Q: The target is a bacterial DUF4287 domain-containing protein.

Target sequence: MSDQKVKGPASYFPSIEKTYGQPIDHWLALLDGMRDRKHMEMVSVLKSEHGLGHGHANALVAHHRARNAG

Starting minibinder: SRENIKFAKKIDQTLDELPQTILKYDIDVTYEIAMLFIQVGFLADKLAKKKIPDRRIMRKILKKLKKLIRLVAKAVKQKIKEQNN

This is the structural model for those sequences.
């Protein structure tokens, strides 16, 4: 369990699904298509093209990067 | 409240500007930086939804944002130093 006393990015996922009406896998699939981009480039795409807020976009990208860092 | 919304909008503007700096200087977005972006953004959204002004959340946002700005500024300074070498 990587989730300790400090909330990790995944703790924000229920808010993301509620706000944008799409499952998390939808967003992760989009990020898979641009995984060679820099963190803030991926955030920018989510914000500008898909209307996500700063916190939500960063949570998705941070989670995606952590899963793929291995 | 409108006060909360005005504050949150100002925070959102700052959160739009920092990524431009990060990309301009090719700053590595560490987990700590990413978590601060997440936390500030989420707290600003939470504040904007509150009916009455909430100075405790405002103070928490400012504390985290100040730390985020310091981390980015430190990274910029280090990048400029590396570019001069």
């Amino acid at each position: 369990m990587s989730d300790q006393k400090v909330k990790g990015p995944a703790s924000y996922f229920p808010s993301i699904e509620k706000t944008y009406g799409q499952p998390i896998d939808h967003w992760l699939a989009l990020l898979d298509g641009m995984r060679d981009r820099k963190h803030m480039e991926m955030v920018s795409v989510l914000k500008s093209e898909h209307g996500l807020g700063h916190g939500h976009a960063n949570a998705l990208v941070a989670h995606h990067r952590a899963r793929n860092a291995g | 409240s409108r006060e909360n919304i005005k504050f949150a909008k100002k925070i959102d503007q700052t959160l739009d500007e920092l990524p431009q700096t990060i990309l301009k200087y090719d700053i590595d977005v560490t987990y700590e930086i990413a978590m601060l972006f997440i936390q500030v953004g989420f707290l600003a959204d939470k504040l904007a939804k509150k009916k009455i002004p909430d100075r405790r959340i405002m103070r928490k946002i400012l504390k985290k944002l100040k730390k985020l700005i310091r981390l980015v500024a430190k990274a910029v300074k280090q990048k400029i130093k590396e570019q001069n070498n």

A: All structures and binding outcomes here are computed predictions, not experimental measurements.

Q: The first round is I38R. Binder Ile38, on helix 2, rests against target Pro9, Tyr12, Asn58 and Ala59. Does the mutation affect binding?

A: It seems to: predicted binding weakens sharply, and no reliable bound arrangement emerges. A long, charged arginine probably cannot fit into this largely nonpolar patch.

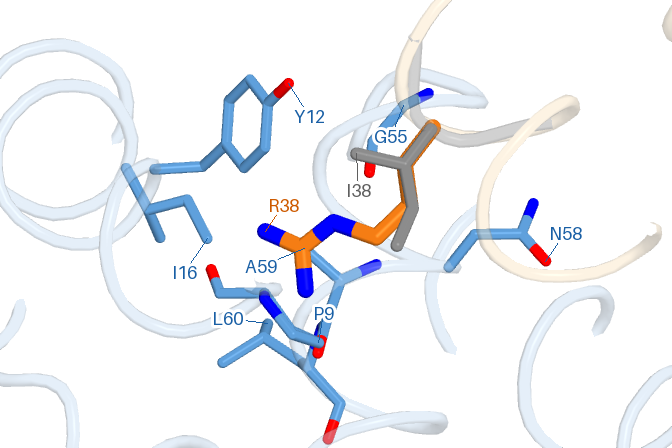
I38R overlaid on the parent's pose, with the old side chain gray, the new one orange and target residues, including Pro9, Tyr12 and Asn58, blue. Each close-up shows one of several predicted models, with close polar atoms joined by dashes; some don't hold up in repeat predictions, and the text doesn't count them.

Q: Binder Ala34, on helix 2, only grazes target His39, Asn58 and Ala62. Is A34M an improvement or a regression?

A: A large predicted regression. The binder can no longer be placed with confidence, suggesting that there is room here for alanine but not methionine.

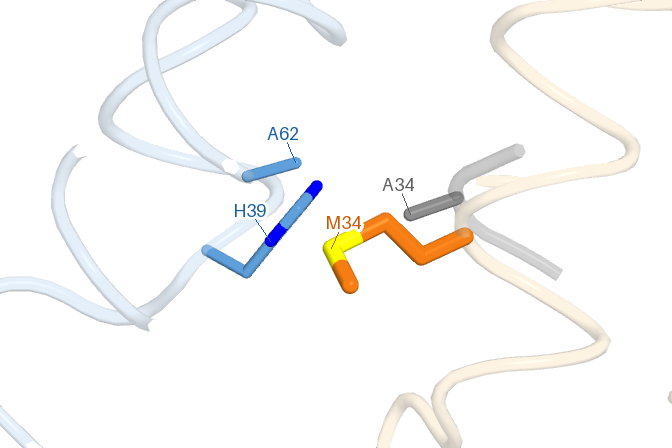
A34M with target His39 and Ala62.

Q: Binder Leu23, on helix 1, lies against target Lys38, Met40 and Glu41. Does L23Y damage the interface?

A: Yes, binding is expected to suffer. Tyrosine keeps only the Glu41 contact, perhaps because its flat ring follows this surface less well than branched leucine.

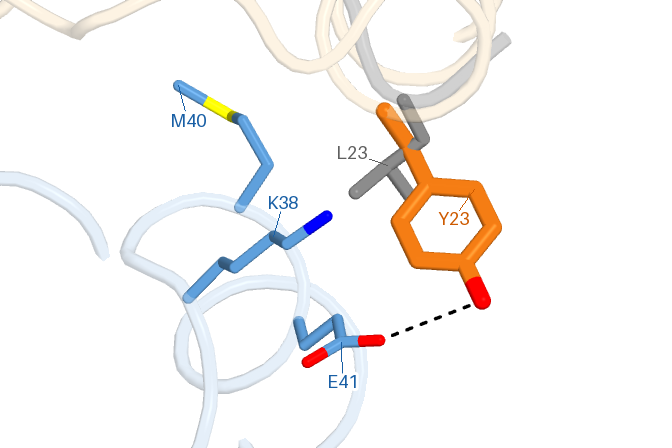
L23Y with target Lys38, Met40 and Glu41.

Q: Binder Asp12, on helix 1, just brushes target His54. Is the binder worse after D12H?

A: Yes, it is predicted to bind worse. Histidine touches His54 just as lightly, so the contacts don't explain the loss.

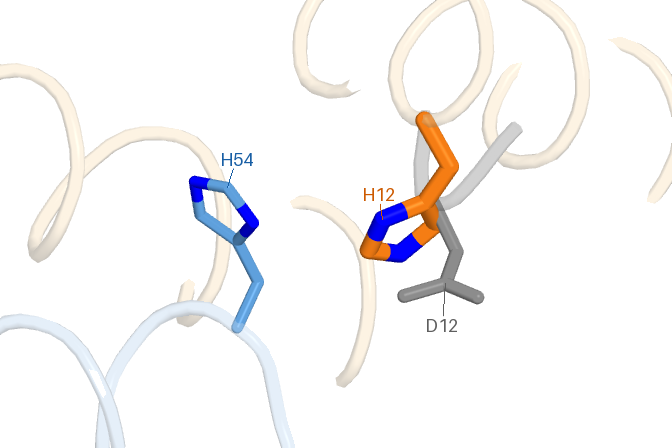
D12H with target His54.

Q: I38A trims the binder side chain that meets target Pro9, Tyr12, Asn58 and Ala59. Is my colleague right to expect poorer binding?

A: No, predicted binding is comparable. Alanine loses target Pro9 and Tyr12, keeps Asn58 and Ala59, and adds Gly55, which may compensate. The parent sequence stays unchanged.

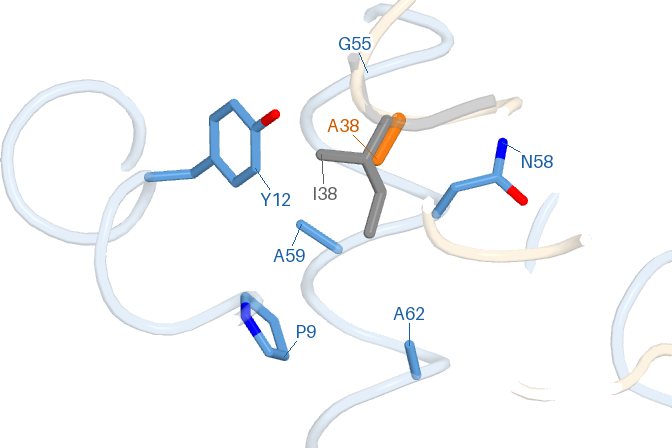
I38A with target Pro9, Tyr12, Gly55, Asn58 and Ala59.

Q: Binder Tyr31, on helix 2, leans on target Pro9. Tell me whether Y31M affects binding.

A: It seems to: predicted binding improves. Methionine holds Pro9 and also reaches target Ala62, probably because its flexible, nonpolar chain adapts to both. Y31M joins the parent sequence.

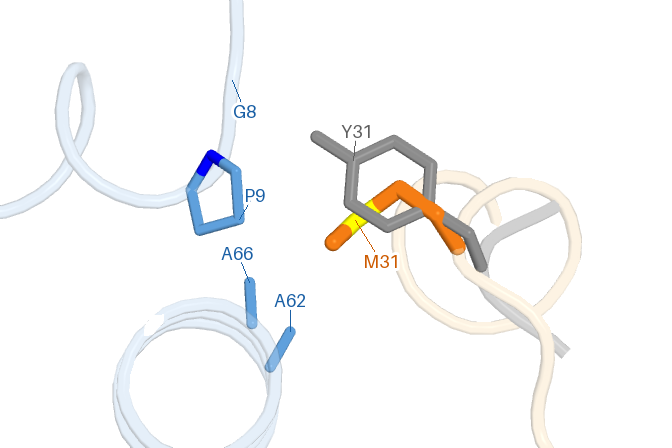
Y31M with target Gly8, Pro9, Ala62 and Ala66.

Q: Further along helix 2, binder Phe42 contacts target Tyr12. Is F42V a gain or a loss over the parent sequence?

A: A predicted gain, and it is carried forward. Valine retains Tyr12 and adds target Gly55. The compact side chain may let the helix settle closer to the target.

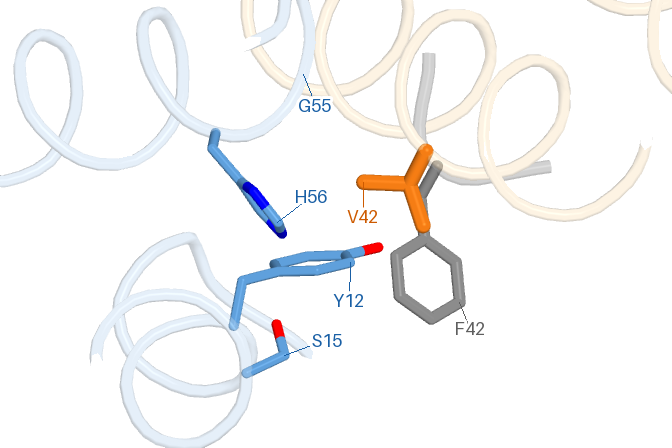
F42V with target Tyr12, Ser15, Gly55 and His56.

Q: Asp26, in the binder's loop, forms a salt bridge with target Lys38. Would D26P harm the interface?

A: Yes, modelled binding suffers greatly. Proline makes no lasting target contact, and binder Leu23 loses target Glu41. Beyond removing the charge, proline may bend the loop and displace its neighbours.

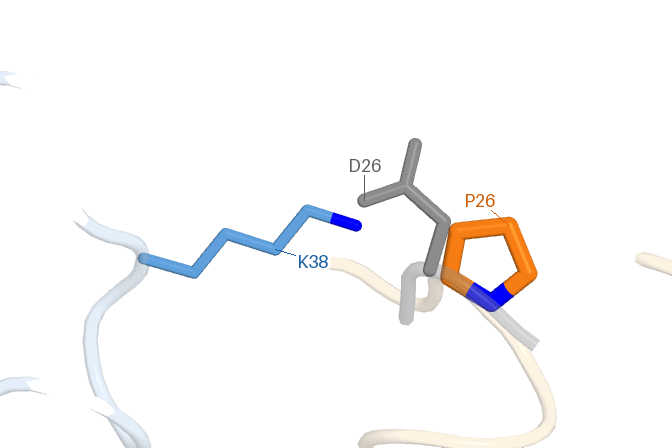
D26P with target Lys38.

Q: Binder Met35, on helix 2, covers target Gly8 and Pro9. Does M35G make a worse binder than the parent sequence?

A: Yes, predicted binding is weaker. Glycine has no stable contact with the target. The missing nonpolar side chain is a likely cause, and glycine may also loosen the helix.

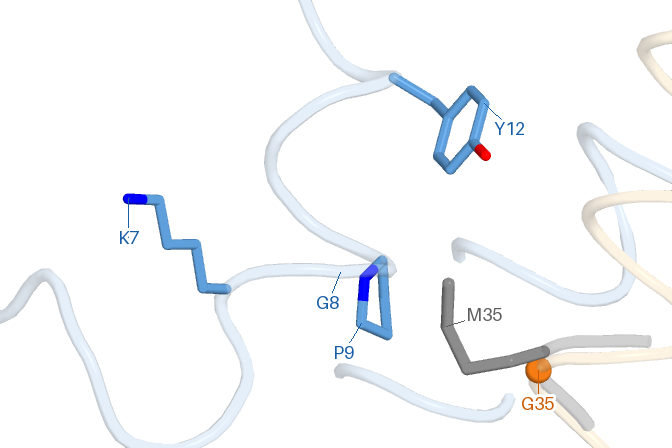
M35G with target Lys7, Gly8, Pro9 and Tyr12.

Q: Val29, in the binder's loop, nestles against target His39 and Met40 and shares a backbone hydrogen bond with Arg65. Does V29D bind more poorly, as my colleague thinks?

A: Yes, far more poorly in the prediction, with no dependable placement on the target. Burying a charge beside nonpolar Met40 is probably costly.

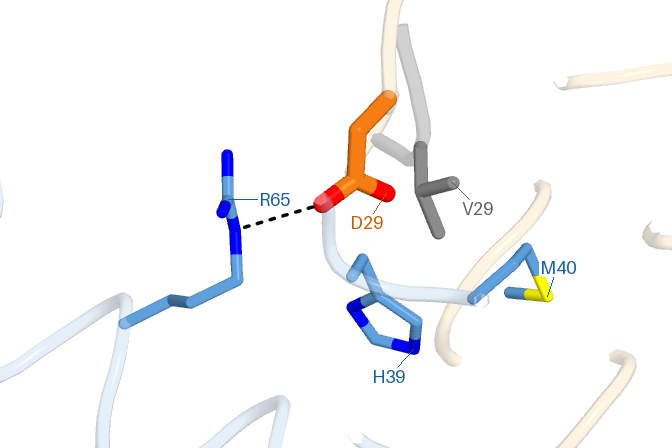
V29D with target His39, Met40 and Arg65.

Q: Binder Pro19, within helix 1, touches target Met40. Does P19A make a difference?

A: It appears to: computed binding improves, so P19A enters the parent sequence. Alanine still touches Met40. Binder Asp12 gains a salt bridge to target Lys47 and binder Asp16 a backbone hydrogen bond with target His54, while binder Leu23 loses target Lys38. Removing proline may let the helix adopt a better-fitting shape.

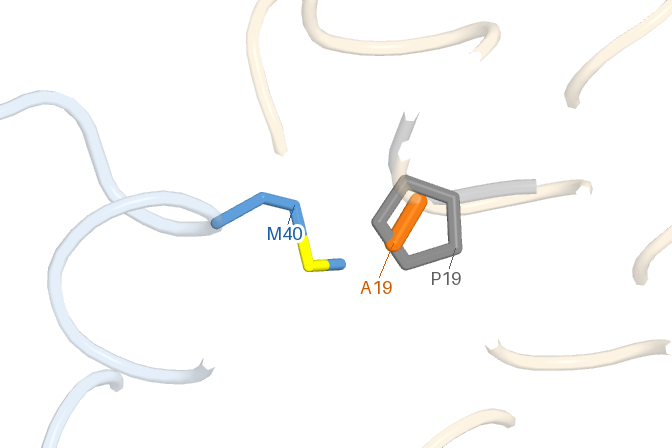
P19A with target Met40.

Q: This round returns to binder Ile38, still against target Pro9, Tyr12, Asn58 and Ala59. Is I38V an improvement or a regression?

A: Neither; it is predicted to perform on par and is not kept. Valine trades target Pro9 for Gly55, and binder Met35 picks up target Tyr12. The patch seems to accommodate smaller nonpolar residues.

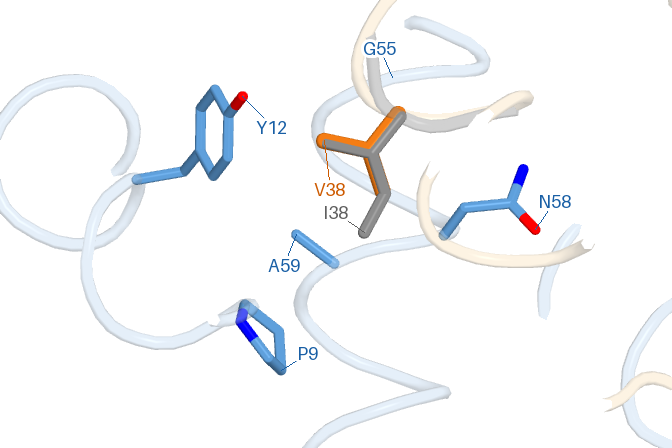
I38V with target Pro9, Tyr12, Gly55, Asn58 and Ala59.

Q: Does V29N damage the interface where the binder's valine meets target His39, Met40 and Arg65?

A: Yes, predicted binding suffers. Asparagine keeps His39 but loses Met40 and the backbone bond with Arg65, although binder Leu23 regains target Lys38. Even a neutral polar group seems less suitable here than valine.

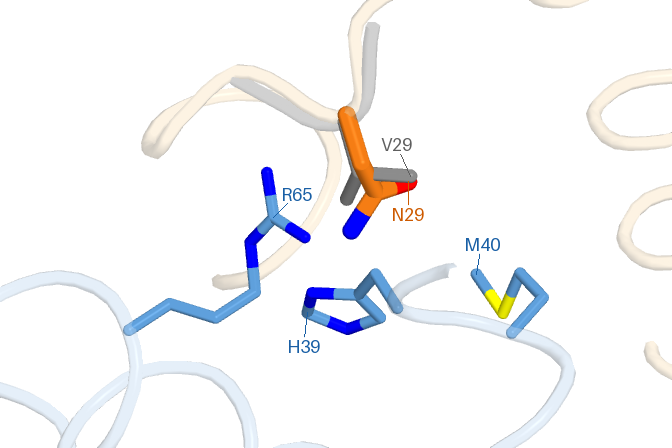
V29N with target His39, Met40 and Arg65.

Q: Binder Asp12 now pairs with target Lys47. Is the binder worse after D12S?

A: No, modelled binding is about the same. Serine replaces the salt bridge with a backbone hydrogen bond to target His54, while binder Asp16 loses its own backbone bond there. The changes may offset each other, and Asp12 stays.

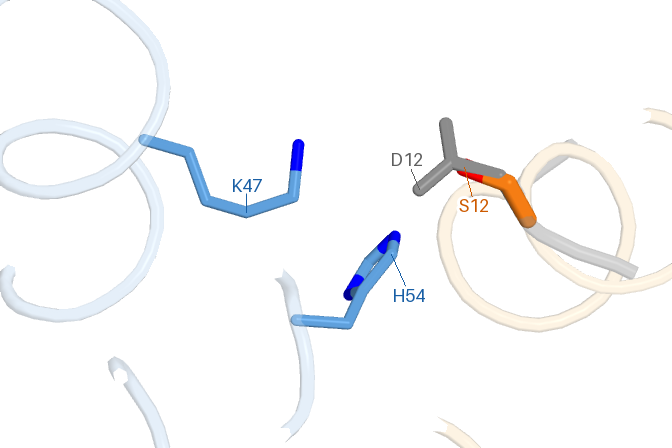
D12S with target Lys47 and His54.

Q: D12W replaces that same partner of target Lys47. My colleague expects poorer binding; do you agree?

A: No, predicted binding is comparable, and the parent sequence stands. Tryptophan merely skims target His54, suggesting that the salt bridge is dispensable.

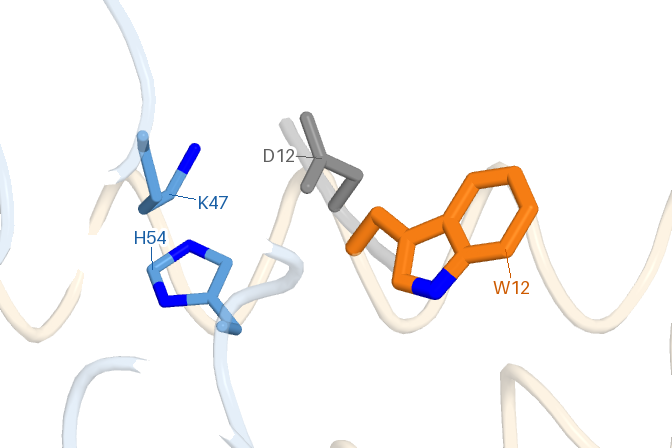
D12W with target Lys47 and His54.

Q: Binder Leu15, on helix 1, sits against target His54. Does L15N affect binding?

A: It doesn't appear to in the prediction, so Leu15 stays. Asparagine still meets His54. Binder Asp16 loses its hydrogen bonds to that histidine, but binder Phe37 gains contact with it, possibly compensating.

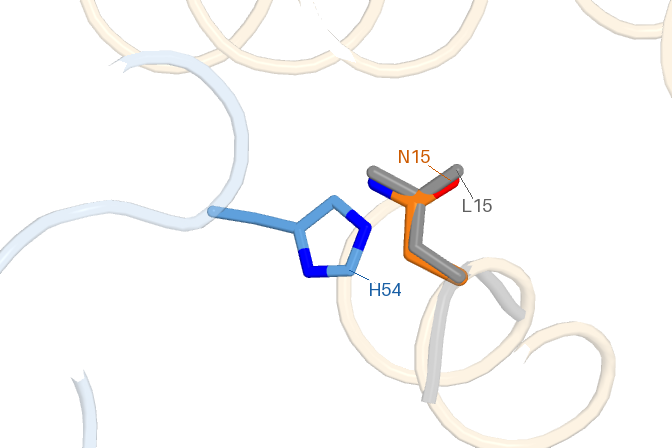
L15N with target His54.

Q: D26Q changes the binder loop residue that pairs with target Lys38. Is it better or worse than the parent sequence?

A: Neither; computed binding is on par, and it is not adopted. Glutamine makes no persistent target contact, so proline's earlier penalty probably reflects loop shape more than the lost salt bridge.

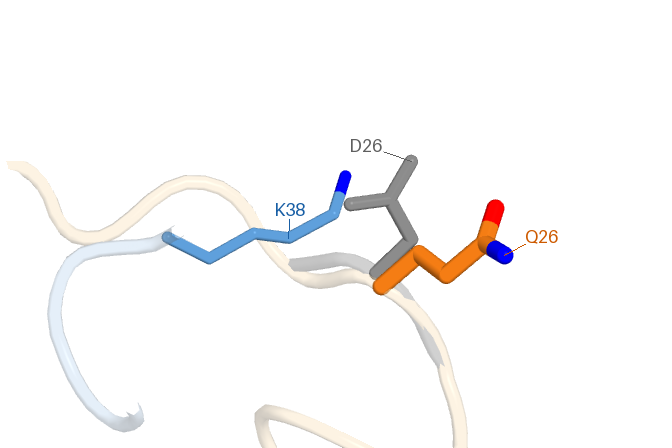
D26Q with target Lys38.

Q: With binder Leu15 resting on target His54, would L15F hurt the interface?

A: Yes, binding is predicted to weaken. Phenylalanine still touches His54, but binder Asp16 loses its hydrogen bonds there. Binder Asp12 leaves target Lys47 to contact and hydrogen-bond with His54. The bulky ring may disturb the fit around that histidine.

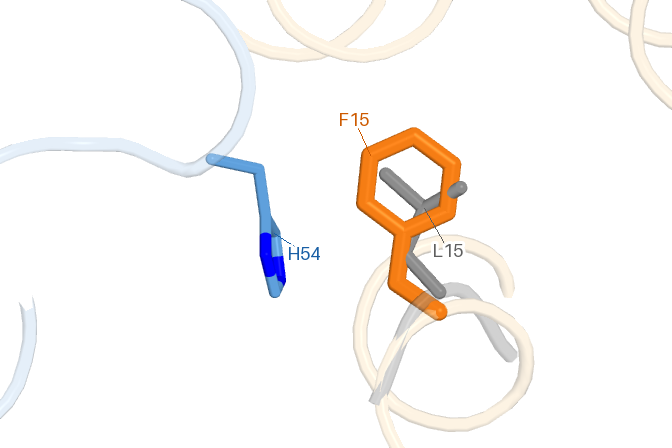
L15F with target His54.

Q: Which design comes out best overall?

A: P19A+Y31M+F42V, which has a confidently modelled interface and is predicted to bind far better than the start.

Final sequence: SRENIKFAKKIDQTLDELAQTILKYDIDVTMEIAMLFIQVGVLADKLAKKKIPDRRIMRKILKKLKKLIRLVAKAVKQKIKEQNN

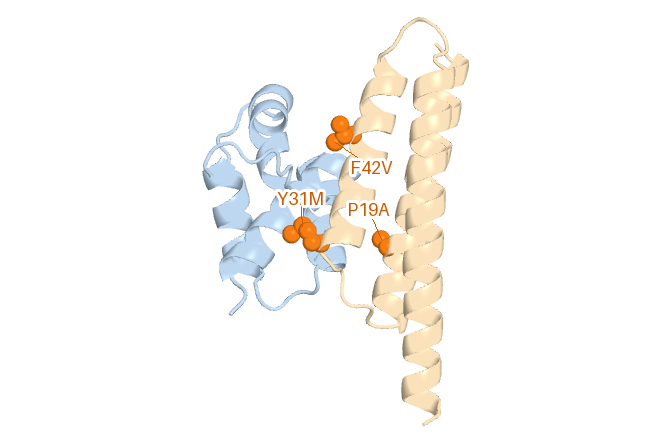
The final complex, with the target pale blue, the binder pale orange and the P19A+Y31M+F42V side chains as orange spheres.

Q: What does this target want from a binder?

A: The predictions favor a nonpolar face of modestly sized side chains. On binder helix 2, that means flexible Met31 and Met35 around target Pro9, compact Val42 against target Tyr12 and Gly55, and a small Ala34. Binder position 38 accepts isoleucine, valine or alanine.

Target Met40 is surrounded by binder Ala19, Ile22, Leu23, Val29 and Phe37, though positions 22 and 37 are untested. Here the predictions prefer helix-friendly alanine at 19, leucine at 23 and nonpolar valine at 29.

Binder Asp12, Asp26 and Asp28 form salt bridges with target Lys47, Lys38 and Arg65, respectively. Those from Asp12 and Asp26 each appear dispensable, and Asp28 is untested.

In the binder, the predictions most strongly disfavor arginine at 38, aspartate at 29, methionine at 34 and proline at 26. They also argue against glycine at 35, asparagine at 29, tyrosine at 23, phenylalanine at 15 and histidine at 12.